# A nanobody against a Trifolium F-box protein

Target, an F-box protein from Trifolium: MKMVETHSTNLSWEILILIAHYLDPKTLAIASCVSKSWLHSMSSDLLWKPILTTHFPSLSSLPSNVSYCRLFALGHGAAMRRRQTPSKPTLSLGDLIFAVSITSNRDSKTIGGSSWSVDTLQEDPPGVFRFCVGFDCDSVAVKNEDFEEVVKVTWNVVVKGWRGVFTLMDCVGKMGFVAGGEEWFSQELPAPGCCSKVVASSVVADMRVGMCSCNESDDGGGKVRVGKISVGILNVDDWRYVGIEDGLRYLQHFLLT

Starting nanobody, numbered sequentially: QVQLVESGGGLVQPGGSLRLSCAASGFTRRFYFMGWFRQDPGKEREFVAALMYNSDVKAYADSVKGRFTISRDNAKNTLYLQMNNPKPEDTAVYYCARTTDDGNARYAGGYDYWGQGTQVTVSS

The predicted pose of the binder on its target:
């Protein structure tokens, strides 16, 4: 009745589960009941090298600072994920708040900023992770001078009630103040280890900032303000915005632990 | 008087390196994209690499990923292409391109301004 597998350490228990997945239950039960040395031996490179070579021959020839058992587990996990249809994400747009801020880098004055519940935003176009957000006429007016300003642009995603936060954009760029003008900001996003191919290592945060005339534009020769902002996750390999579900799968890697 | 001037082309051996430069002058509006394209005689221009103005984002053709690096020096208004480990199939005329419009950085038709090109020849 000494069942090491029932009271195994965290590492031994994980290894035992992996082995049980690929061995018949009788062999596993017999090996696990023999002794602590047998449990240790089930992780042995002597045992796992022929198993790995049979199932993942390309991994078996790599210079190894990792056990063959672990290489098998990695190969099997990747193969299982490759065969699975992506599941629906656990996040929804209704769980998220976007927070956008544009500030002068020189004096830290706010040029534009707001936050929105993401489920209130219009997808543009429908079905992709790209959203148009508008400022009303009460947005902060900026100088009407004909010059560029260095700005800090941030875009954070916040999970309602859970205090999860992920920064999609935190960059410094230049912004002109011309009515009808548009500024484009982009930032590389970190690659998650196990997303679909659509959100691989080539995704960027994408923001466009539209400038429009203030209704008080005759004040001092025409003021401009931030009128519209669009935000999205863009794949630069095919130059398409990711789908809503892929965007949510991407974000949950960083927002949900 | 807007102008893009490429330089740094020439003959290079396989496994060597070469750095192309593109000096931009006369522009009053900043670019959204600047990029490098290349053309074999009798063929269409092929995308090589591009970068955006307000961004650390860079895009590369699959054929040059890991070997070529695009960069720029904002103070000198100069775009670079570092060509490491060039191969004979990289032999082409290389063009610098610039646009003030958004769109697809990989599409040659989306660029408004072009340099005259610089020849790169990879021997053997």
């Amino acid at each position: 009745m000494k069942m090491v597998e029932t009271h195994s350490t965290n590492l031994s228990w994980e290894i035992l589960i992996l082995i049980a997945h690929y061995l018949d239950p009788k062999t596993l039960a017999i090996a696990s009941c023999v002794s602590k040395s047998w449990l240790h031996s089930m992780s042995s490179d002597l045992l796992w090298k022929p198993i790995l070579t049979t199932h993942f021959p390309s991994l078996s020839s790599l210079p190894s600072n990792v056990s063959y058992c672990r290489l098998f587990a990695l190969g099997h996990g990747a193969a299982m994920r490759r065969r699975q249809t992506p599941s629906k994400p656990t996040l929804s747009l209704g769980d998220l708040i976007f927070a956008v801020s544009i500030t002068s880098n020189r004096d830290s004055k706010t040029i534009g900023g707001s936050s929105w519940s993401v489920d209130t935003l219009q997808e543009d176009p429908p079905g992709v992770f790209r959203f148009c957000v508008g400022f009303d006429c009460d947005s902060v007016a900026v100088k009407n001078e004909d010059f560029e300003e260095v700005v800090k642009v941030t875009w954070n995603v916040v999970v309602k009630g859970w205090r999860g936060v992920f920064t999609l954009m935190d960059c410094v760029g230049k912004m002109g103040f011309v009515a009808g003008g548009e500024e484009w900001f982009s930032q590389e996003l970190p690659a998650p280890g196990c997303c679909s191919k659509v959100v691989a290592s080539s995704v960027v945060a994408d923001m466009r900032v539209g400038m429009c005339s203030c209704n008080e534009s005759d004040d001092g020769g025409g003021k401009v303000r931030v009128g519209k902002i669009s935000v999205g996750i863009l794949n630069v390999d095919d130059w398409r915005y990711v789908g809503i579900e892929d965007g949510l799968r991407y974000l949950q890697h960083f927002l949900l632990t | 008087q807007v102008q893009l001037v490429e330089s740094g082309g020439g003959l290079v051996q396989p496994g060597g390196s070469l750095r192309l430069s593109c000096a931009a002058s006369g522009f009053t509006r900043r670019f959204y994209f600047m990029g490098w394209f290349r053309q074999d005689p009798g063929k269409e221009r092929e995308f090589v690499a591009a970068l955006m103005y307000n961004s650390d984002v860079k895009a590369y053709a699959d054929s040059v990923k890991g070997r070529f690096t695009i960069s720029r020096d904002n103070a000198k208004n100069t775009l670079y292409l570092q060509m490491n480990n060039p191969k004979p199939e990289d032999t082409a005329v290389y063009y610098c391109a610039r646009t003030t419009d958004d769109g697809n950085a990989r599409y040659a038709g989306g660029y408004d301004y072009w340099g005259q090109g610089t020849q790169v020849t990879v021997s053997s």

Nothing was measured: all structures and effects on binding are computed predictions.

## Ala105Asp

Versus the starting nanobody, the Ala105Asp variant was probably the weaker binder. Ala105, in CDR3, had rested against the target's Trp239, and the variant could not be placed reliably. A carboxylate may have been costly to bury against that ring. The starting design remained the current lead.

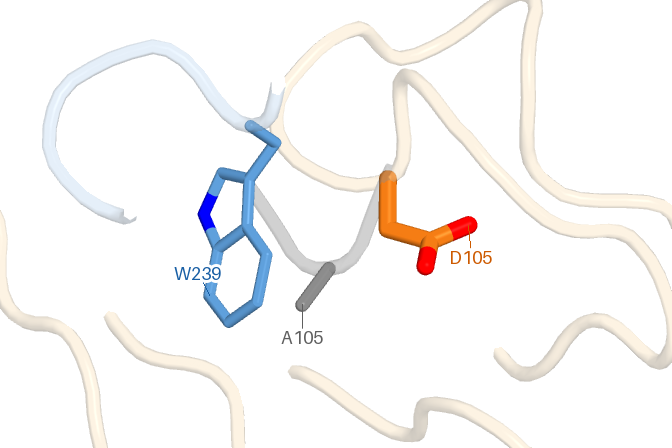
Ala105Asp beside target Trp239, with the old side chain gray, the new one orange and target residues blue. Dashes in these pictures mark polar contacts in a single prediction; the discussion ignores those that don't recur across predictions.

## Tyr32Phe, Tyr53Gly, Asp56Lys and Arg106Lys

With Tyr32Phe, Tyr53Gly, Asp56Lys and Arg106Lys, binding was likely to be much poorer. Tyr32 in CDR1 had touched the target's Trp184, Tyr53 in CDR2 its Lys174, and Arg106 in CDR3 had paired with its Asp237. Asp56Lys might have relieved repulsion from the target's Glu188, but no dependable complex emerged and no single replacement could be blamed. All were dropped.

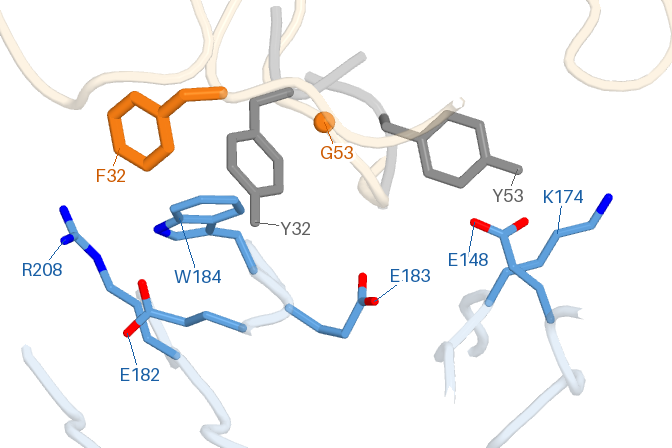
Tyr32Phe and Tyr53Gly with target Glu148, Lys174, Glu182, Glu183, Trp184 and Arg208.

## Tyr32Arg and Val57Ile

The Tyr32Arg and Val57Ile variant was predicted to perform far better than the current lead. Arg32 still lay against the target's Trp184 and added a salt bridge to Asp206, a combination suited to a long chain with a charged tip. In CDR2, the slightly larger Ile57 kept valine's contacts with target Ser186, Gln187, Glu188 and Val204. The binder's Asp102 also gained a salt bridge to target Arg130. The replacements' contributions could not be separated, and both were carried forward.

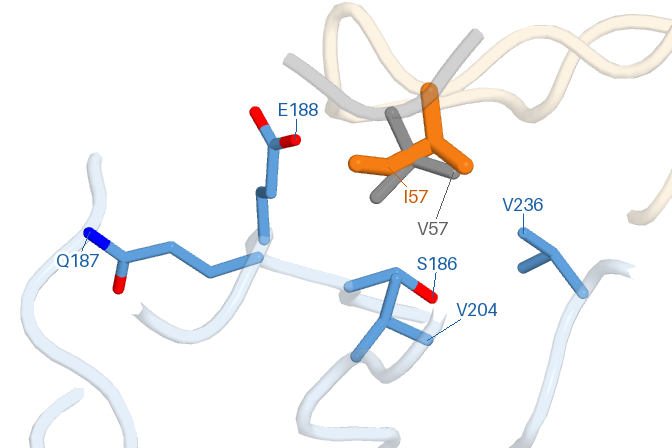
Val57Ile with target Ser186, Gln187, Glu188, Val204 and Val236.

## Phe33Trp and Asn104Leu

Following Phe33Trp and Asn104Leu, the modelled complex showed greatly impaired binding. Trp33 in CDR1 met the target's Trp239 more fully than phenylalanine had. In CDR3, however, Asn104 had lain against Trp239 and hydrogen-bonded to the target backbone there and at Asp238, whereas leucine only grazed Trp239 and Arg240. Losing those bonds may have outweighed the added aromatic contact. Neither replacement was kept.

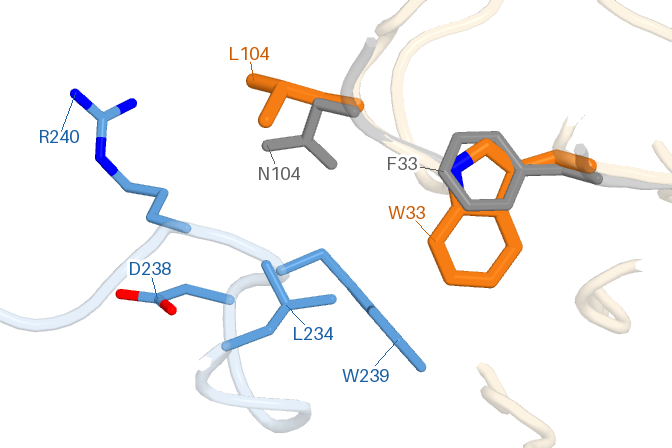
Asn104Leu and Phe33Trp with target Leu234, Asp238, Trp239 and Arg240.

## Arg32Lys

The short version for Arg32Lys was likely better binding. Lysine preserved both the contact with target Trp184 and the salt bridge to Asp206, while the binder's Asn54 lost its contacts with target Gly173, Lys174 and Phe185. The contacts did not explain the gain. This design became the current lead.

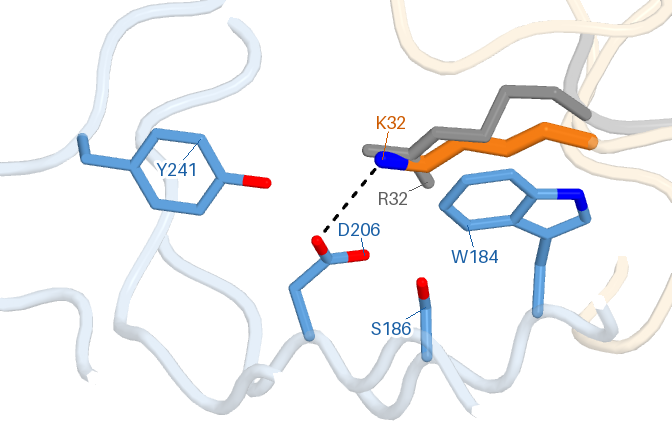
Arg32Lys with target Trp184, Ser186, Asp206 and Tyr241.

## Asp101Asn

Versus the current lead, the Asp101Asn variant was probably the weaker binder. Asp101, in CDR3, had sat near the like-charged target Glu182, and the neutral asparagine found no lasting partner. The binder's Asn54 recovered its contacts, but Lys32 lost its salt bridge to target Asp206, which perhaps cost more than removing the repulsion gained. Asp101 stayed.

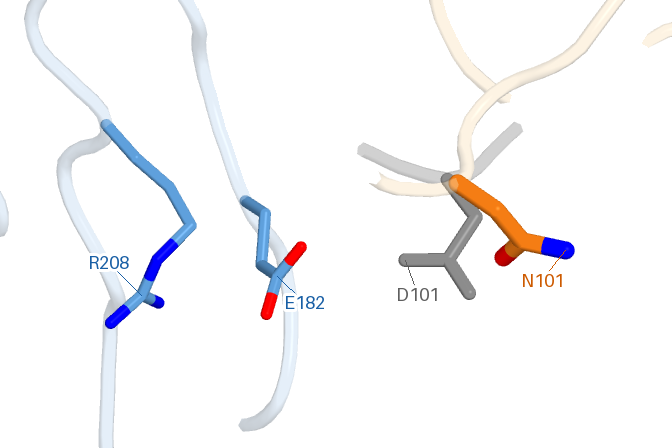
Asp101Asn with target Glu182 and Arg208.

## Arg30Thr

With Arg30Thr, binding was likely to be poorer. Arg30, in CDR1, had formed salt bridges to the target's Glu148 and Glu183; the short, neutral threonine offered only a hydrogen bond to Glu183. This acidic patch appeared to favor a positive partner, and the current lead stood.

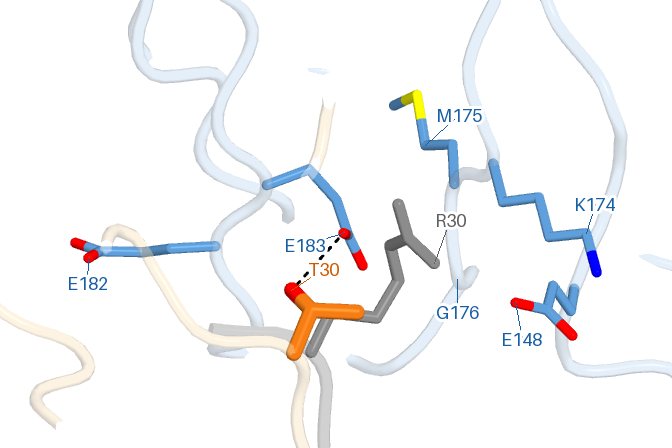
Arg30Thr with target Glu148, Lys174, Met175, Gly176, Glu182 and Glu183.

## Lys32Arg, Tyr53Ala, Asp101Asn and Arg106Glu

The variant combining Lys32Arg, Tyr53Ala, Asp101Asn and Arg106Glu was predicted to outperform the current lead. Arg32 held the target's Trp184 and Asp206, and its guanidinium added a hydrogen bond to Tyr241. Tyr53 had lacked a stable partner, and Ala53 merely brushed the target strand from Trp184 to Ser186. Asn101 again removed a charge near target Glu182. Glu106 gave up arginine's contacts with target Asp237 and Asp238 but lay against Trp239 and hydrogen-bonded to it.

Meanwhile, the binder's Arg30 lost both salt bridges and Arg29 took over target Glu148. Lysine had previously beaten arginine at 32, and Asp101Asn alone had been unfavorable, so context may have mattered, and no single replacement could be credited. All four were carried forward.

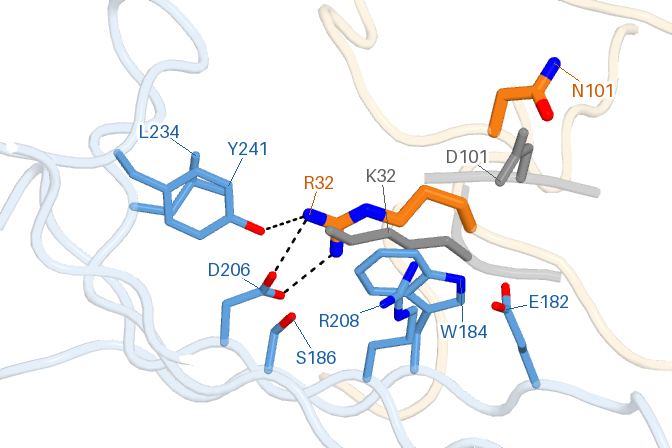
Lys32Arg and Asp101Asn with target Glu182, Trp184, Ser186, Asp206, Arg208, Leu234 and Tyr241.

## Asn104Tyr

Following Asn104Tyr, the modelled complex showed impaired binding. Both side chains lay against the target's Trp239, so the contacts gave no clear reason. Taken with the earlier leucine design, this suggested that a compact polar residue suited the position better than a bulkier, more hydrophobic one. Asn104 was retained.

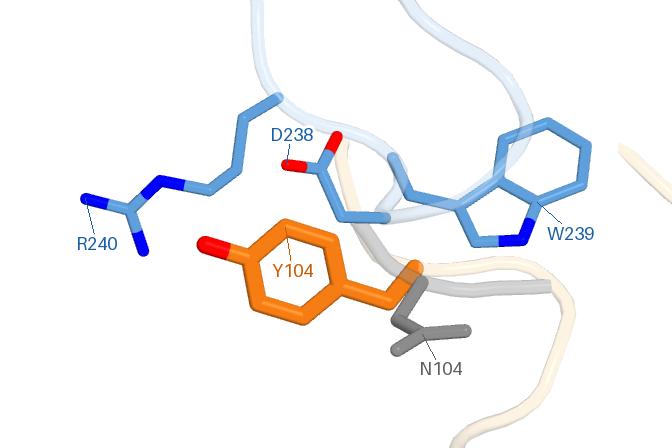
Asn104Tyr with target Asp238, Trp239 and Arg240.

## Arg29Asn, Arg30Asn, Ile57Tyr and Asp102Asn

For Arg29Asn, Arg30Asn, Ile57Tyr and Asp102Asn together, the verdict was likely much worse binding. The variant had no trustworthy docked position. It neutralized the binder's side of two salt bridges, Arg29 to target Glu148 and Asp102 to target Arg130, shortened residue 30 beside target Glu183, and put a large ring where Ile57 had fitted against target Val204. Any of these could have contributed, and none was kept.

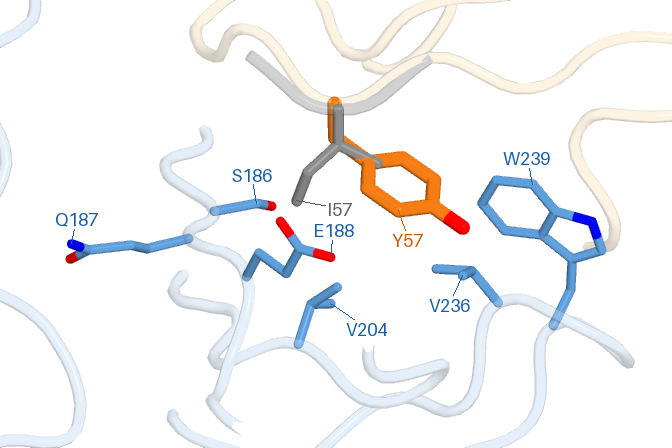
Ile57Tyr, laid onto the earlier design's pose, with target Ser186, Gln187, Glu188, Val204, Val236 and Trp239.

## Arg29Ile, Arg32Lys, Ile57Val and Glu106Arg

Versus the current lead, the variant with Arg29Ile, Arg32Lys, Ile57Val and Glu106Arg was probably a far weaker binder. Its placement was too uncertain to read contacts from. Lys32, Val57 and Arg106 had each appeared in earlier leads, which cast suspicion on Ile29, unable to pair with the target's Glu148, although this was not isolated. The design was set aside.

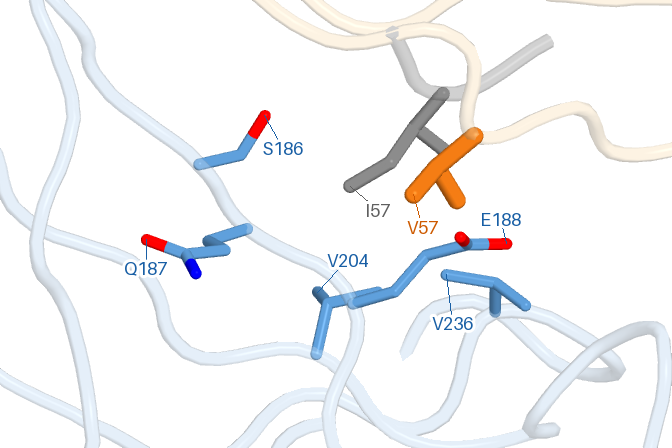
Ile57Val with target Ser186, Gln187, Glu188, Val204 and Val236.

## Arg30Asp

With Arg30Asp, binding was likely to be comparable. Arg30 had hydrogen-bonded to the backbone of target Glu182 and leaned on Glu183; aspartate hardly reached either. The binder's Asn54 also lost its backbone hydrogen bond to target Ser186. Unlike the earlier threonine replacement, this one broke no salt bridge, which may explain why a charge reversal was tolerated. The current lead kept Arg30.

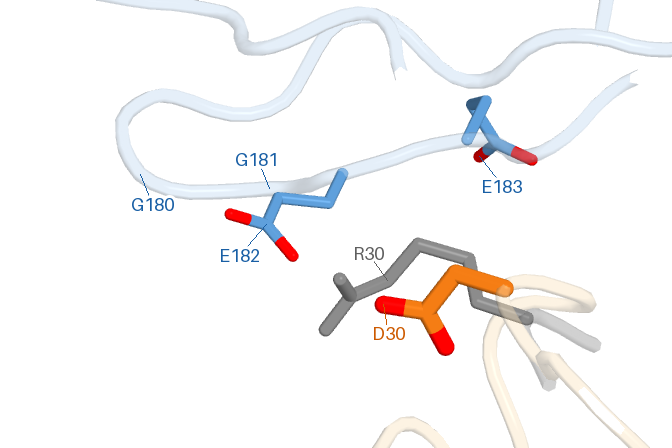
Arg30Asp with target Gly180, Gly181, Glu182 and Glu183.

## Asp102Gly and Ala105Leu

The Asp102Gly and Ala105Leu variant was predicted to perform far worse than the current lead, and no convincing complex was found. Glycine removed the side chain that had paired with target Arg130 and touched Trp184, and may have loosened CDR3. Leucine may have crowded target Trp239, where alanine had fitted. Their effects could not be separated, and both were discarded.

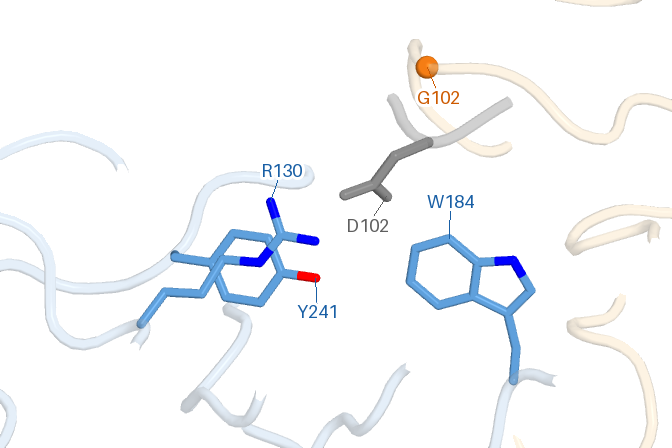
Asp102Gly, laid onto the earlier design's pose, with target Arg130, Trp184 and Tyr241.

## Arg30Ser, Arg32Lys, Phe33Asp and Glu106Arg

Following Arg30Ser, Arg32Lys, Phe33Asp and Glu106Arg, the modelled complex showed impaired binding. Ser30 hydrogen-bonded to target Glu183, and Arg106 again engaged the target loop from Val236 to Trp239. However, Lys32 touched Trp184 without reaching Asp206 or Tyr241, Asp33 put a charge against Trp239, and the binder's Arg29 let go of Glu148. These changes plausibly outweighed the new contacts, and the current lead was unchanged.

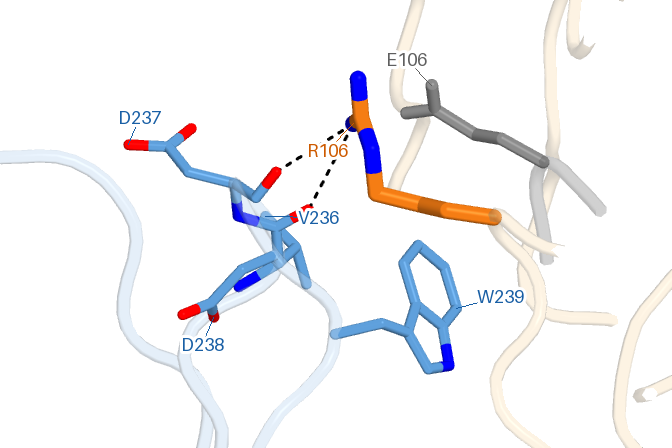
Glu106Arg with target Val236, Asp237, Asp238 and Trp239.

## The best design and what the target wants

The best design carried Tyr32Arg, Tyr53Ala, Val57Ile, Asp101Asn and Arg106Glu relative to the start. Its interface was confidently modelled, and it was predicted to bind far better than the starting nanobody.

Final sequence: QVQLVESGGGLVQPGGSLRLSCAASGFTRRFRFMGWFRQDPGKEREFVAALMANSDIKAYADSVKGRFTISRDNAKNTLYLQMNNPKPEDTAVYYCARTTNDGNAEYAGGYDYWGQGTQVTVSS

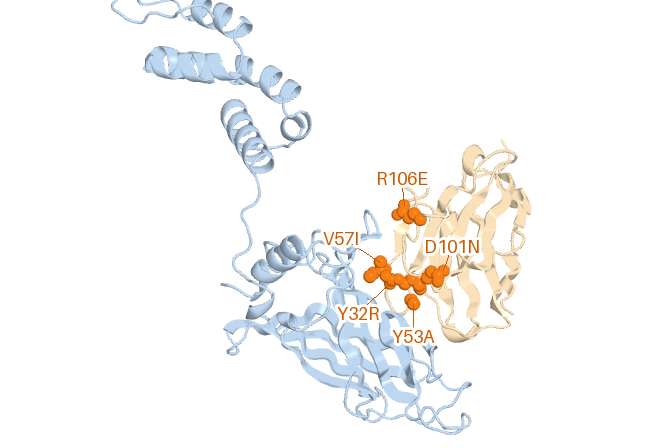
The whole final complex, with the target pale blue, the binder pale orange and side chains that differ from the start as orange spheres.

The predictions favored a binder built around the target's Trp184 and Trp239. Binder position 32 was best served by a long, positive side chain lying on Trp184 and reaching Asp206, with the choice of arginine or lysine apparently depending on context. Trp239 was enclosed by the binder's Phe33, Met52, Ala59, Asn104, Ala105 and Glu106, with compact residues preferred at 104 and 105.

Around these, the favored designs had a CDR1 arginine, at 29 or 30, facing target Glu148, and an acidic residue at 102 facing target Arg130. In CDR2, Asn54 hydrogen-bonded to the target backbone, and a branched aliphatic residue at 57 lay against target Ser186 to Glu188 and Val204.

The predictions argued against aspartate at 105, tyrosine at 104, and removing an arginine engaged with Glu148. Leucine at 104 or 105, aspartate at 33, tyrosine at 57 and loss of the charge at 102 also looked unfavorable, though these were seen only alongside other replacements.